Editing a nanobody against an Actinomadura DUF6189 protein

The target is a DUF6189 family protein from Actinomadura, possibly a single domain of it: MRVEHRELARAIRCLPERFTDRLPDRALQRISIAASGGQWQQVLDDLIGSLHAHNQPVTAEERDQLRAALEALSLPTGPLHDLDMRH

The starting nanobody, numbered sequentially along its chain: QVQLVESGGGVVQAGGSLRLSCAASGSYSRIFFMAWYRQAPGNVRRLVAAILVPFNEINYEDSVRGRFTISRDNAENTVSLQMNSLKPEDTAIYYCNVLGKDARTGRKEESWGQGTQVTVSS

Computed backbone of the complex, before any changes:
């Protein structure tokens, strides 16, 4: 999976930082490894999957940022459907 | 299919100001990235300023930080670059760039303008 713009790629790489207080260390390690390898689909899959698996709610802004990252990478947005929401 | 048209380029004395504008011929249902790039003769095209719209983030090349301001008019779907305290090294062709979803097709599309010349004389 490729990201065409370096600045957009950096923003996607930094996106997990917004959720560090909601993710276990093992998930953060997997995400960091995937990010260092440029595996942006894996980064987003692991991030969204971990938020879901640990019942971590997200704000509407956070969900929109995750959606934008998926859309920018031409990935399905279906994984976002089941995320819990908070204010 | 969305076409971008830059305007506002020209010749200006060092220390002067210019405002570049970028107008789109169509509509985006979603915009991910709006940017200005520039290319000086003999150099690669380089990012000057960008808005990462969904992330509410603005990035500037170090050499223009504090002098240039990128802004977006949501109502008009235009992006602008206010360039103050211009220097001869700012001389380049400036290009508008947008990454978004075309409202008509729903497809992710990257669009570039044809460029506008900015020349800063000493």
């Amino acid at each position: 999976m490729r990201v065409e713009h370096r600045e957009l790629a950096r923003a996607i790489r930094c996106l997990p930082e917004r959720f560090t207080d909601r993710l276990p260390d093992r998930a953060l390690q997997r995400i960091s490894i995937a990010a260092s390898g440029g595996q942006w689909q894996q980064v987003l899959d692991d991030l969204i999957g971990s938020l879901h698996a640990h019942n971590q709610p997200v704000t509407a802004e956070e969900r929109d940022q995750l959606r934008a990252a998926l859309e920018a990478l031409s990935l399905p947005t279906g994984p976002l459907h089941d995320l819990d929401m908070r204010h | 299919q969305v076409q971008l048209v830059e305007s506002g380029g020209g010749v200006v004395q060092a220390g002067g100001s210019l405002r570049l504008s970028c107008a789109a011929s169509g509509s985006y249902s979603r915009i991910f990235f709006m940017a200005w790039y520039r290319q000086a003769p003999g150099n690669v095209r380089r990012l000057v300023a960008a808005i990462l719209v969904p992330f509410n983030e603005i990035n500037y090349e170090d050499s223009v930080r504090g002098r240039f301001t990128i802004s977006r008019d949501n109502a008009e779907n235009t992006v602008s670059l206010q360039m103050n305290s211009l220097k001869p090294e700012d001389t380049a062709i400036y290009y508008c760039n947008v990454l978004g979803k075309d409202a008509r097709t729903g497809r992710k599309e990257e669009s570039w303008g044809q460029g506008t010349q900015v020349t800063v004389s000493s």

Every structure here is modelled, and every gain, loss or tie is a computational estimate rather than a measurement.

What does F32Y/L52M do? The binder's Phe32, in CDR1, rests on the target's Ala68, Glu71 and Ala72, while Leu52, in CDR2, lies against target Glu7 and Leu8.

Result: The step is computed to be about neutral, so the starting nanobody remains the working design. Tyr32 hydrogen-bonds to Glu71 but leaves Ala72, and Met52 also reaches target Ala11. These shifts may offset one another.

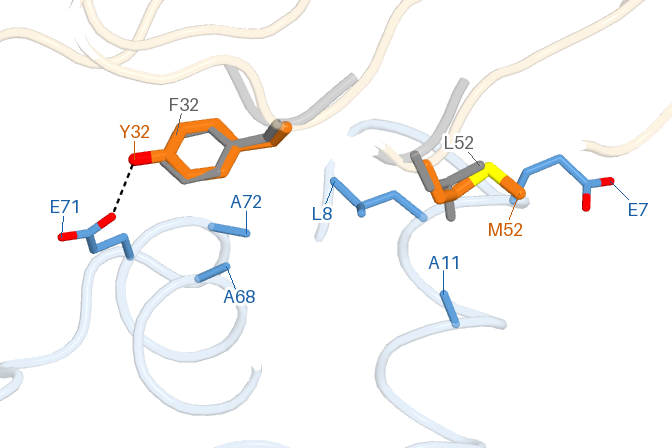
F32Y/L52M near target Glu7, Leu8, Ala11, Ala68, Glu71 and Ala72, with old side chains gray, new ones orange and target residues blue. Dashes in these pictures mark polar contacts in a single prediction; the discussion ignores those that don't recur across predictions.

How does R30N/E57I fare? The binder's Arg30, in CDR1, forms salt bridges with target Asp64 and Glu71, and its Glu57, in CDR2, forms one with target Arg10.

Result: The pair is computed to be unfavorable and is dropped. No reliable pose emerges. Removing charge pairs at two sites may be responsible, but neither edit can be singled out.

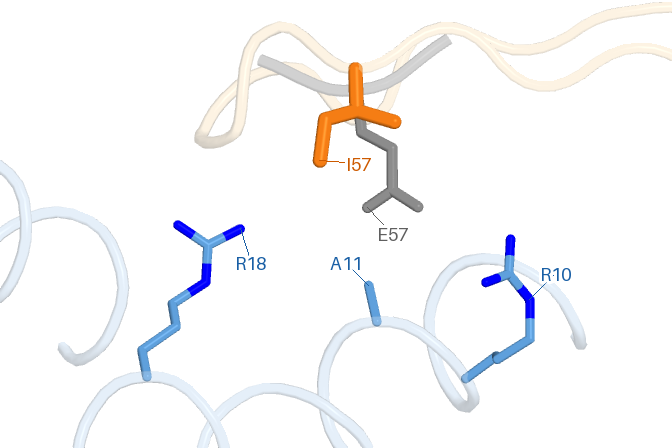
E57I overlaid on the earlier pose, near target Arg10, Ala11 and Arg18.

What about F32L alone? This swaps the binder's ring on target Ala68, Glu71 and Ala72 for a smaller aliphatic side chain.

Result: The edit is computed to be strongly favorable and enters the working design. Leu32 touches the same three residues. Elsewhere, binder Phe55 reaches Ala68 and binder Asn97 hydrogen-bonds to target His5, though Arg30 loses its Asp64 salt bridge. Leucine probably fits this alanine-rich helix face better, letting its neighbors settle.

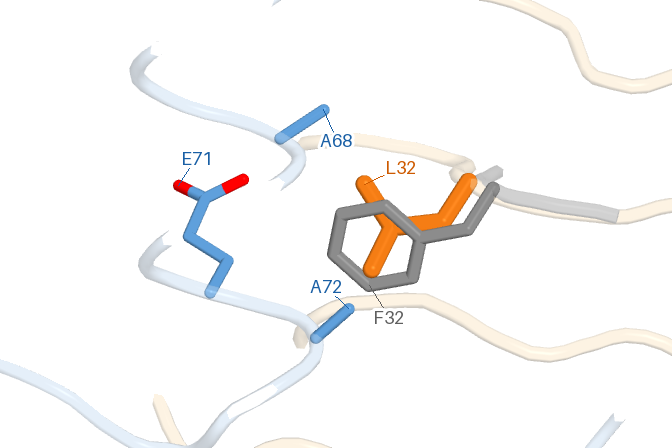
F32L against target Ala68, Glu71 and Ala72.

What happens with E110Y? The binder's Glu110, in CDR3, hydrogen-bonds to target His5.

Result: This is computed to be strongly unfavorable, and Glu110 stays. The nanobody adopts a different pose, with Tyr110 against target Glu17 and Thr20 and hydrogen-bonded to target Ser32. The carboxylate's bond to His5 may help anchor the original arrangement.

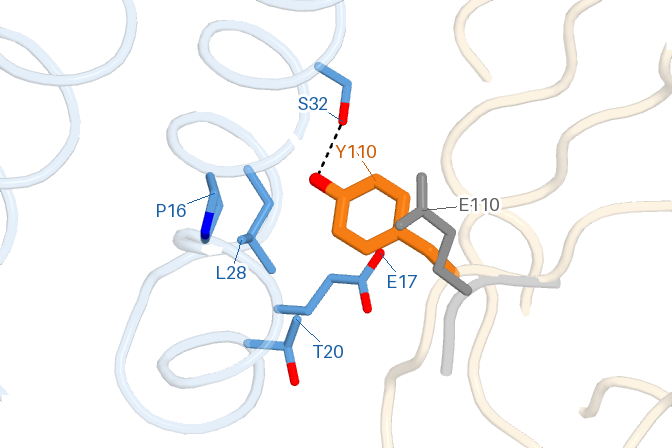
E110Y near target Glu17, Thr20 and Ser32, with the old binder overlaid on the new pose.

Where does R30P/F33V lead? The binder's Arg30 now lies against target Arg67, a like charge, and pairs with Glu71. Phe33, also in CDR1, rests on target His5.

Result: The step is computed to be very unfavorable and is discarded. The complex cannot be modelled with confidence. Proline may constrain the loop, or valine may cover His5 poorly.

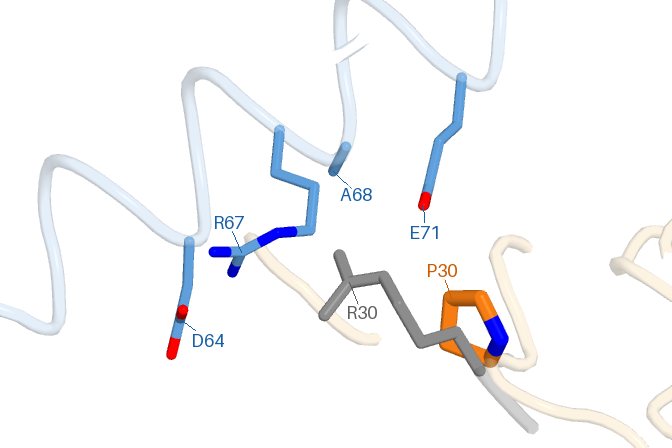
R30P near target Asp64, Arg67 and Glu71.

What is the effect of L32F/N59F? The binder's Leu32 sits on the target's Ala68 patch, and Asn59, in CDR2, only grazes target Glu7 and Arg10.

Result: Together they are computed to be strongly unfavorable, and neither is kept. Phe59 meets Glu7 and Phe32 keeps leucine's partners, but binder Phe55 loses Ala68. This fits the earlier preference for leucine, although Phe59 may share the blame.

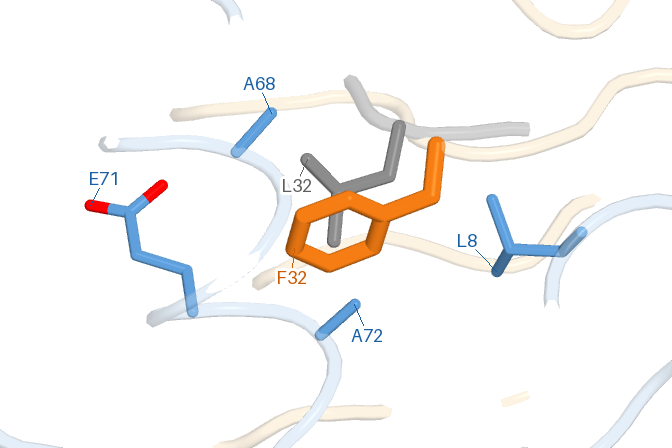
L32F beside target Leu8, Ala68, Glu71 and Ala72.

How does P54H play out? The binder's Pro54, in CDR2, touches target Ala68 and makes a backbone hydrogen bond to target Gln65.

Result: In this background the edit is computed to be strongly unfavorable, so it is set aside. There is no dependable pose, and thus no contacts to explain the loss.

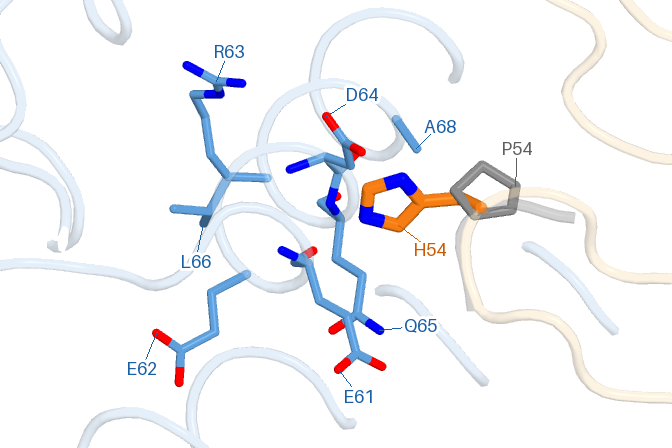
P54H overlaid on the earlier pose, near target Asp64, Gln65 and Ala68.

What comes of R30T/N56F? The binder's Arg30 contacts target Arg67 and Glu71, while Asn56, in CDR2, hydrogen-bonds to target Glu61.

Result: The combination is computed to be unfavorable and is dropped. Thr30 hardly reaches Glu71, and Phe56 leans on Glu61 without a hydrogen bond. Thinner contact at position 30, or a nonpolar ring beside a carboxylate, could account for it.

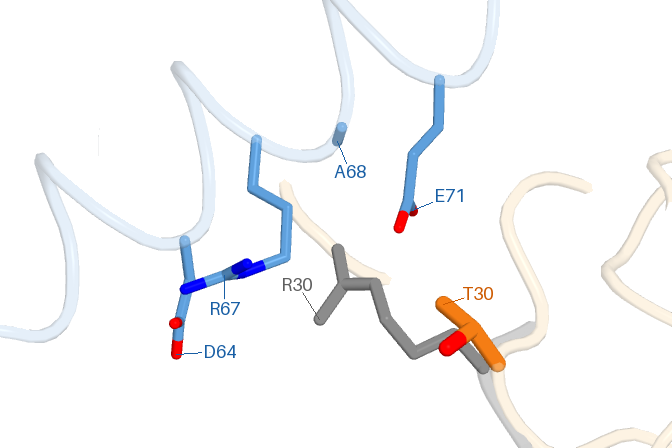
R30T near target Asp64, Arg67 and Glu71.

What does L52N do? The binder's Leu52 currently lies against target Glu7.

Result: Asparagine is computed to be highly unfavorable, and leucine stays. No trustworthy pose is found. A polar amide probably suits this spot, close to target Leu8 and Ala11, less well than a hydrophobic side chain.

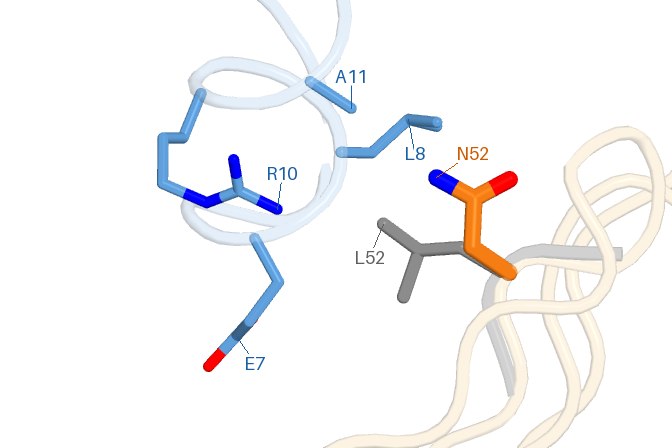
L52N overlaid on the earlier pose, near target Glu7, Leu8 and Ala11.

How about P54V/L99R? The binder's Pro54 meets target Gln65 and Ala68, and Leu99, in CDR3, rests on target Glu4.

Result: The step is computed to be strongly unfavorable and is rejected. With no reliable pose, the cause is uncertain. Arginine could in principle pair with Glu4, but its long, charged side chain may fit badly here.

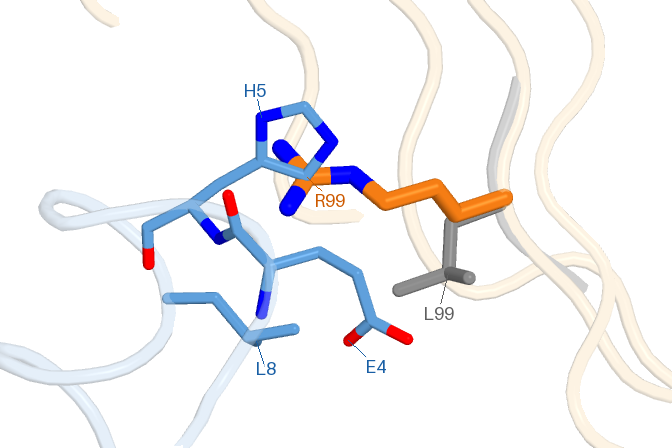
L99R overlaid on the earlier pose, near target Glu4, His5 and Leu8.

What follows from L99T/K108T? Both binder residues touch target Glu4. Lys108, in CDR3, forms a salt bridge with it and hydrogen-bonds to target Ser74 and the Ala72 backbone.

Result: The edits are computed to be very unfavorable and are discarded. Thr99 hydrogen-bonds to target His5 and Thr108 to the target's Glu71 backbone. However, the salt bridge is gone and binder Glu110 now sits near the like-charged Glu4, which the new bonds apparently cannot offset.

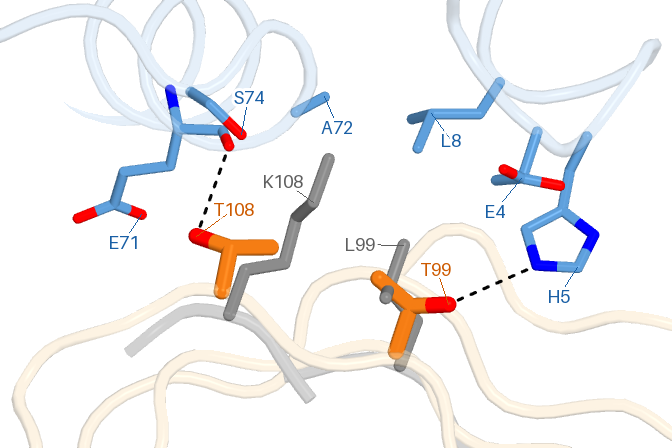
L99T/K108T near target Glu4, His5, Glu71, Ala72 and Ser74.

How does R30L/K108Q fare? These edits neutralize the binder's Arg30, paired with target Glu71, and Lys108, paired with target Glu4.

Result: The pair is computed to be strongly unfavorable, leaving the working design unchanged. Its pose is unreliable. Losing Lys108's charge is a plausible cause, but Leu30 cannot be ruled out.

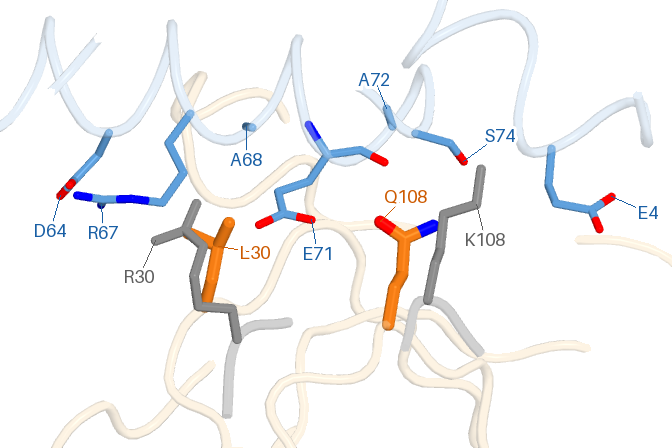
R30L/K108Q near target Glu4, Arg67, Glu71 and Ser74.

What happens with L32I/E57G? The binder's Leu32 covers target Ala68, Glu71 and Ala72, and Glu57 pairs with target Arg10.

Result: This step is computed to be strongly unfavorable and is dropped. No convincing pose appears. Isoleucine branches closer to the backbone and may fit differently, while glycine removes the salt bridge and could loosen CDR2.

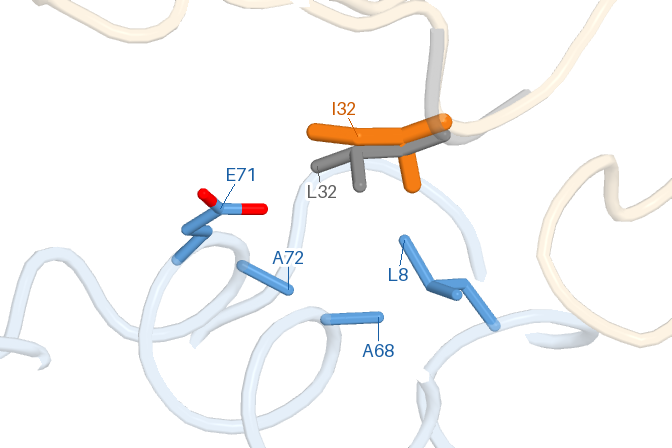
L32I overlaid on the earlier pose, near target Ala68, Glu71 and Ala72.

What is the effect of L52I/K101L? The binder's Leu52 touches target Glu7, and Lys101, in CDR3, lies against target Glu71 in a salt bridge.

Result: The step is computed to be favorable, and both edits join the working design. Ile52 contacts target Leu8 as well as Glu7, and Leu101 still lies against Glu71. Binder Arg30 regains its Asp64 salt bridge, while Phe55 and Asn56 lose contacts. Better nonpolar packing may outweigh the lost lysine charge, though the credit cannot be divided.

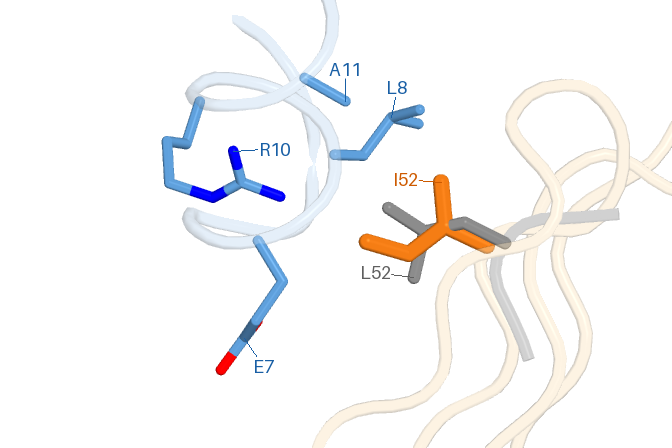
L52I beside target Glu7, Leu8 and Ala11.

Where does F33E/L101I lead? The binder's Phe33 rests on target His5, and Leu101 on target Glu71.

Result: The outcome is computed to be strongly unfavorable, and neither edit is kept. Ile101 maintains its contact, but Glu33 only brushes target His5, Glu7 and Leu8. Losing the ring and placing an acid near Glu7 is the likelier problem, though it is not isolated.

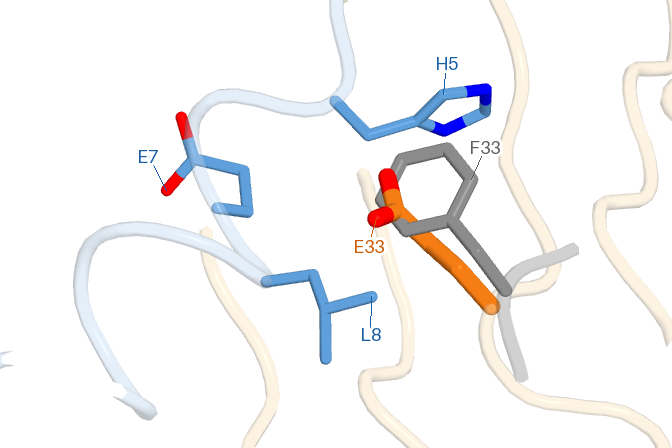
F33E near target His5, Glu7 and Leu8.

What about R30D/P54H? The binder's Arg30 pairs with target Asp64 and Glu71 and lies against Arg67. Pro54 contacts target Gln65 and Ala68.

Result: The combination is computed to be favorable and becomes the working design. His54 keeps proline's contacts, and Asp30 touches Glu71 despite their like charges. Binder Phe55 recovers target Leu8, Asn56 recovers Glu61, and Leu99 reaches His5. The edited residues' own contacts do not explain the gain. Since P54H alone fared poorly earlier, its effect appears to depend on the surrounding sequence.

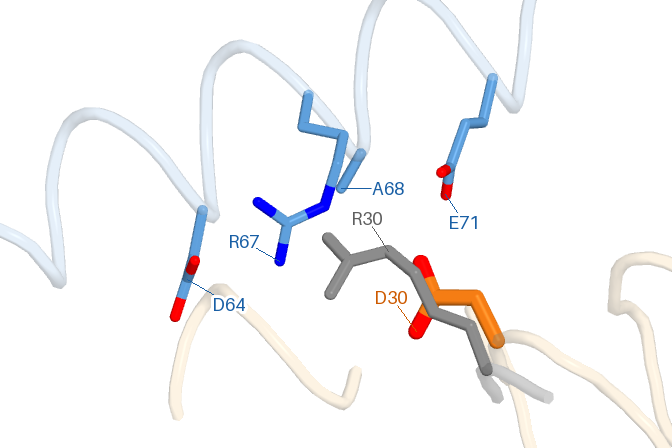
R30D near target Asp64, Arg67 and Glu71.

What does L99N do? The binder's Leu99 now lies against both Glu4 and His5 of the target.

Result: The edit is computed to be strongly unfavorable, so Leu99 stays. No reliable pose remains. Together with the arginine and threonine variants, this suggests that the position needs nonpolar bulk.

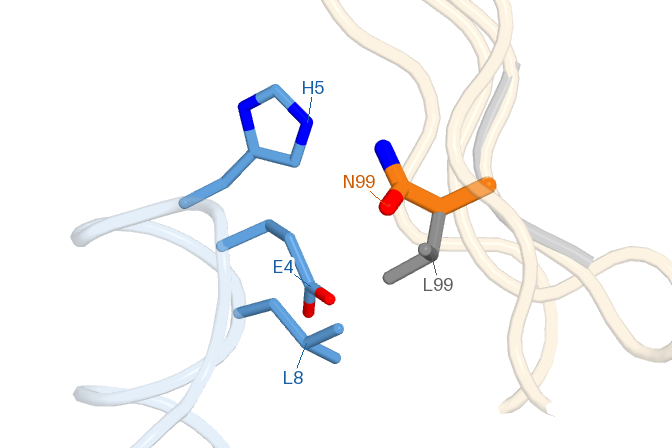
L99N overlaid on the earlier pose, near target Glu4, His5 and Leu8.

How does L32F/H54P play out? It restores two starting binder residues. Leu32 and His54 both touch target Ala68, with Leu32 also on Glu71 and Ala72 and His54 bonded to Gln65.

Result: The reversal is computed to be unfavorable and is dropped. Phe32 adds target Leu8, but binder Phe55 loses it, and Asn56 loses its bond to Glu61. The larger ring may crowd CDR2, although Pro54 could contribute.

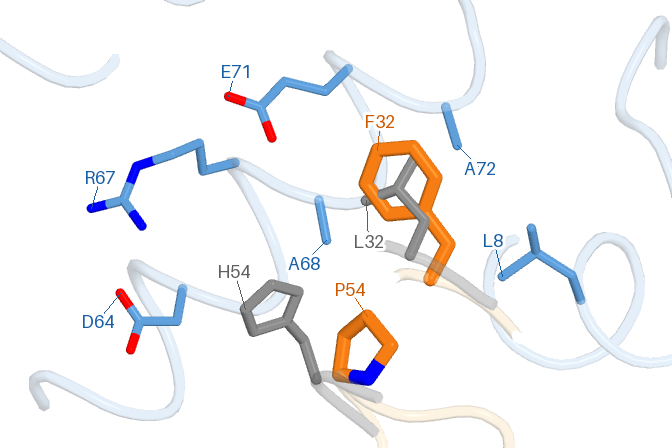
L32F/H54P near target Leu8, Ala68, Glu71 and Ala72.

What comes of L32V/F33T? This shortens the binder's Leu32, on the target's Ala68 patch, and Phe33, on target His5.

Result: Both together are computed to be strongly unfavorable and are discarded. The pose is again uncertain, perhaps because the shorter side chains leave gaps beneath CDR1.

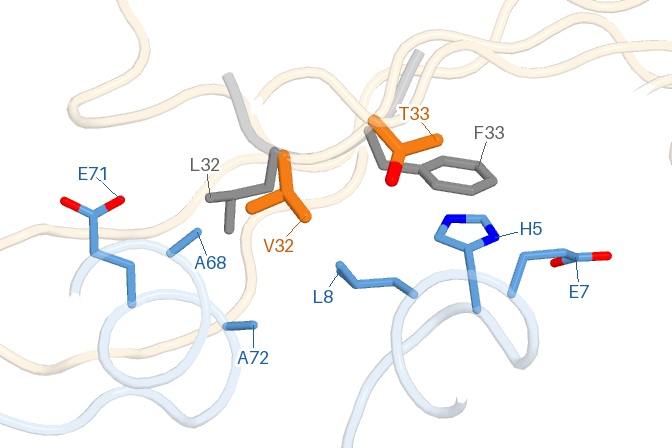
L32V/F33T overlaid on the earlier pose, near target His5, Ala68 and Ala72.

The best design overall carries R30D/F32L/L52I/P54H/K101L. It is computed to be much more favorable than the start, with a confidently predicted interface: QVQLVESGGGVVQAGGSLRLSCAASGSYSDILFMAWYRQAPGNVRRLVAAIIVHFNEINYEDSVRGRFTISRDNAENTVSLQMNSLKPEDTAIYYCNVLGLDARTGRKEESWGQGTQVTVSS

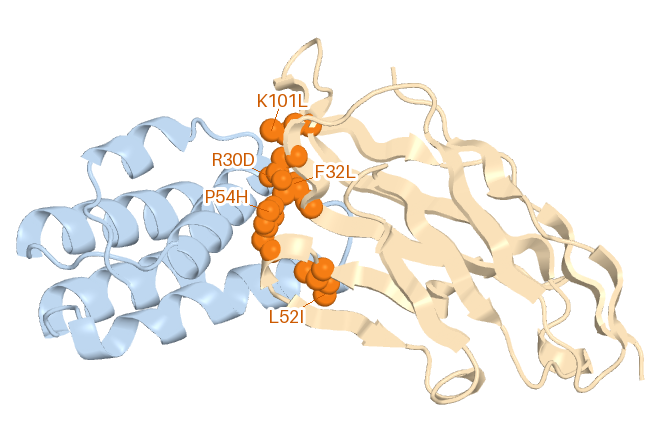
The final complex, with the target pale blue, the binder pale orange and side chains that differ from the start as orange spheres.

For this target, the predictions favor nonpolar side chains of the right size on the helices. The clearest case is leucine at binder position 32, over target Ala68, Glu71 and Ala72. Binder Ile52 and Phe55 cover target Leu8, while Leu101 rests on Glu71. Around target His5, the predictions favor keeping binder Phe33 and Leu99 for packing and Glu110 for hydrogen bonding, supported by Asn97 and framework Tyr37.

They also favor retaining binder Lys108 against target Glu4, Glu57 against Arg10 and Asn56 against Glu61, although these were only changed alongside other edits. Binder Asp30 and His54 are supported only as a pair in this background. The changes to avoid, by these predictions, are polar residues at binder positions 52 and 99, tyrosine at 110, a return to phenylalanine at 32 and probably loss of the ring at 33.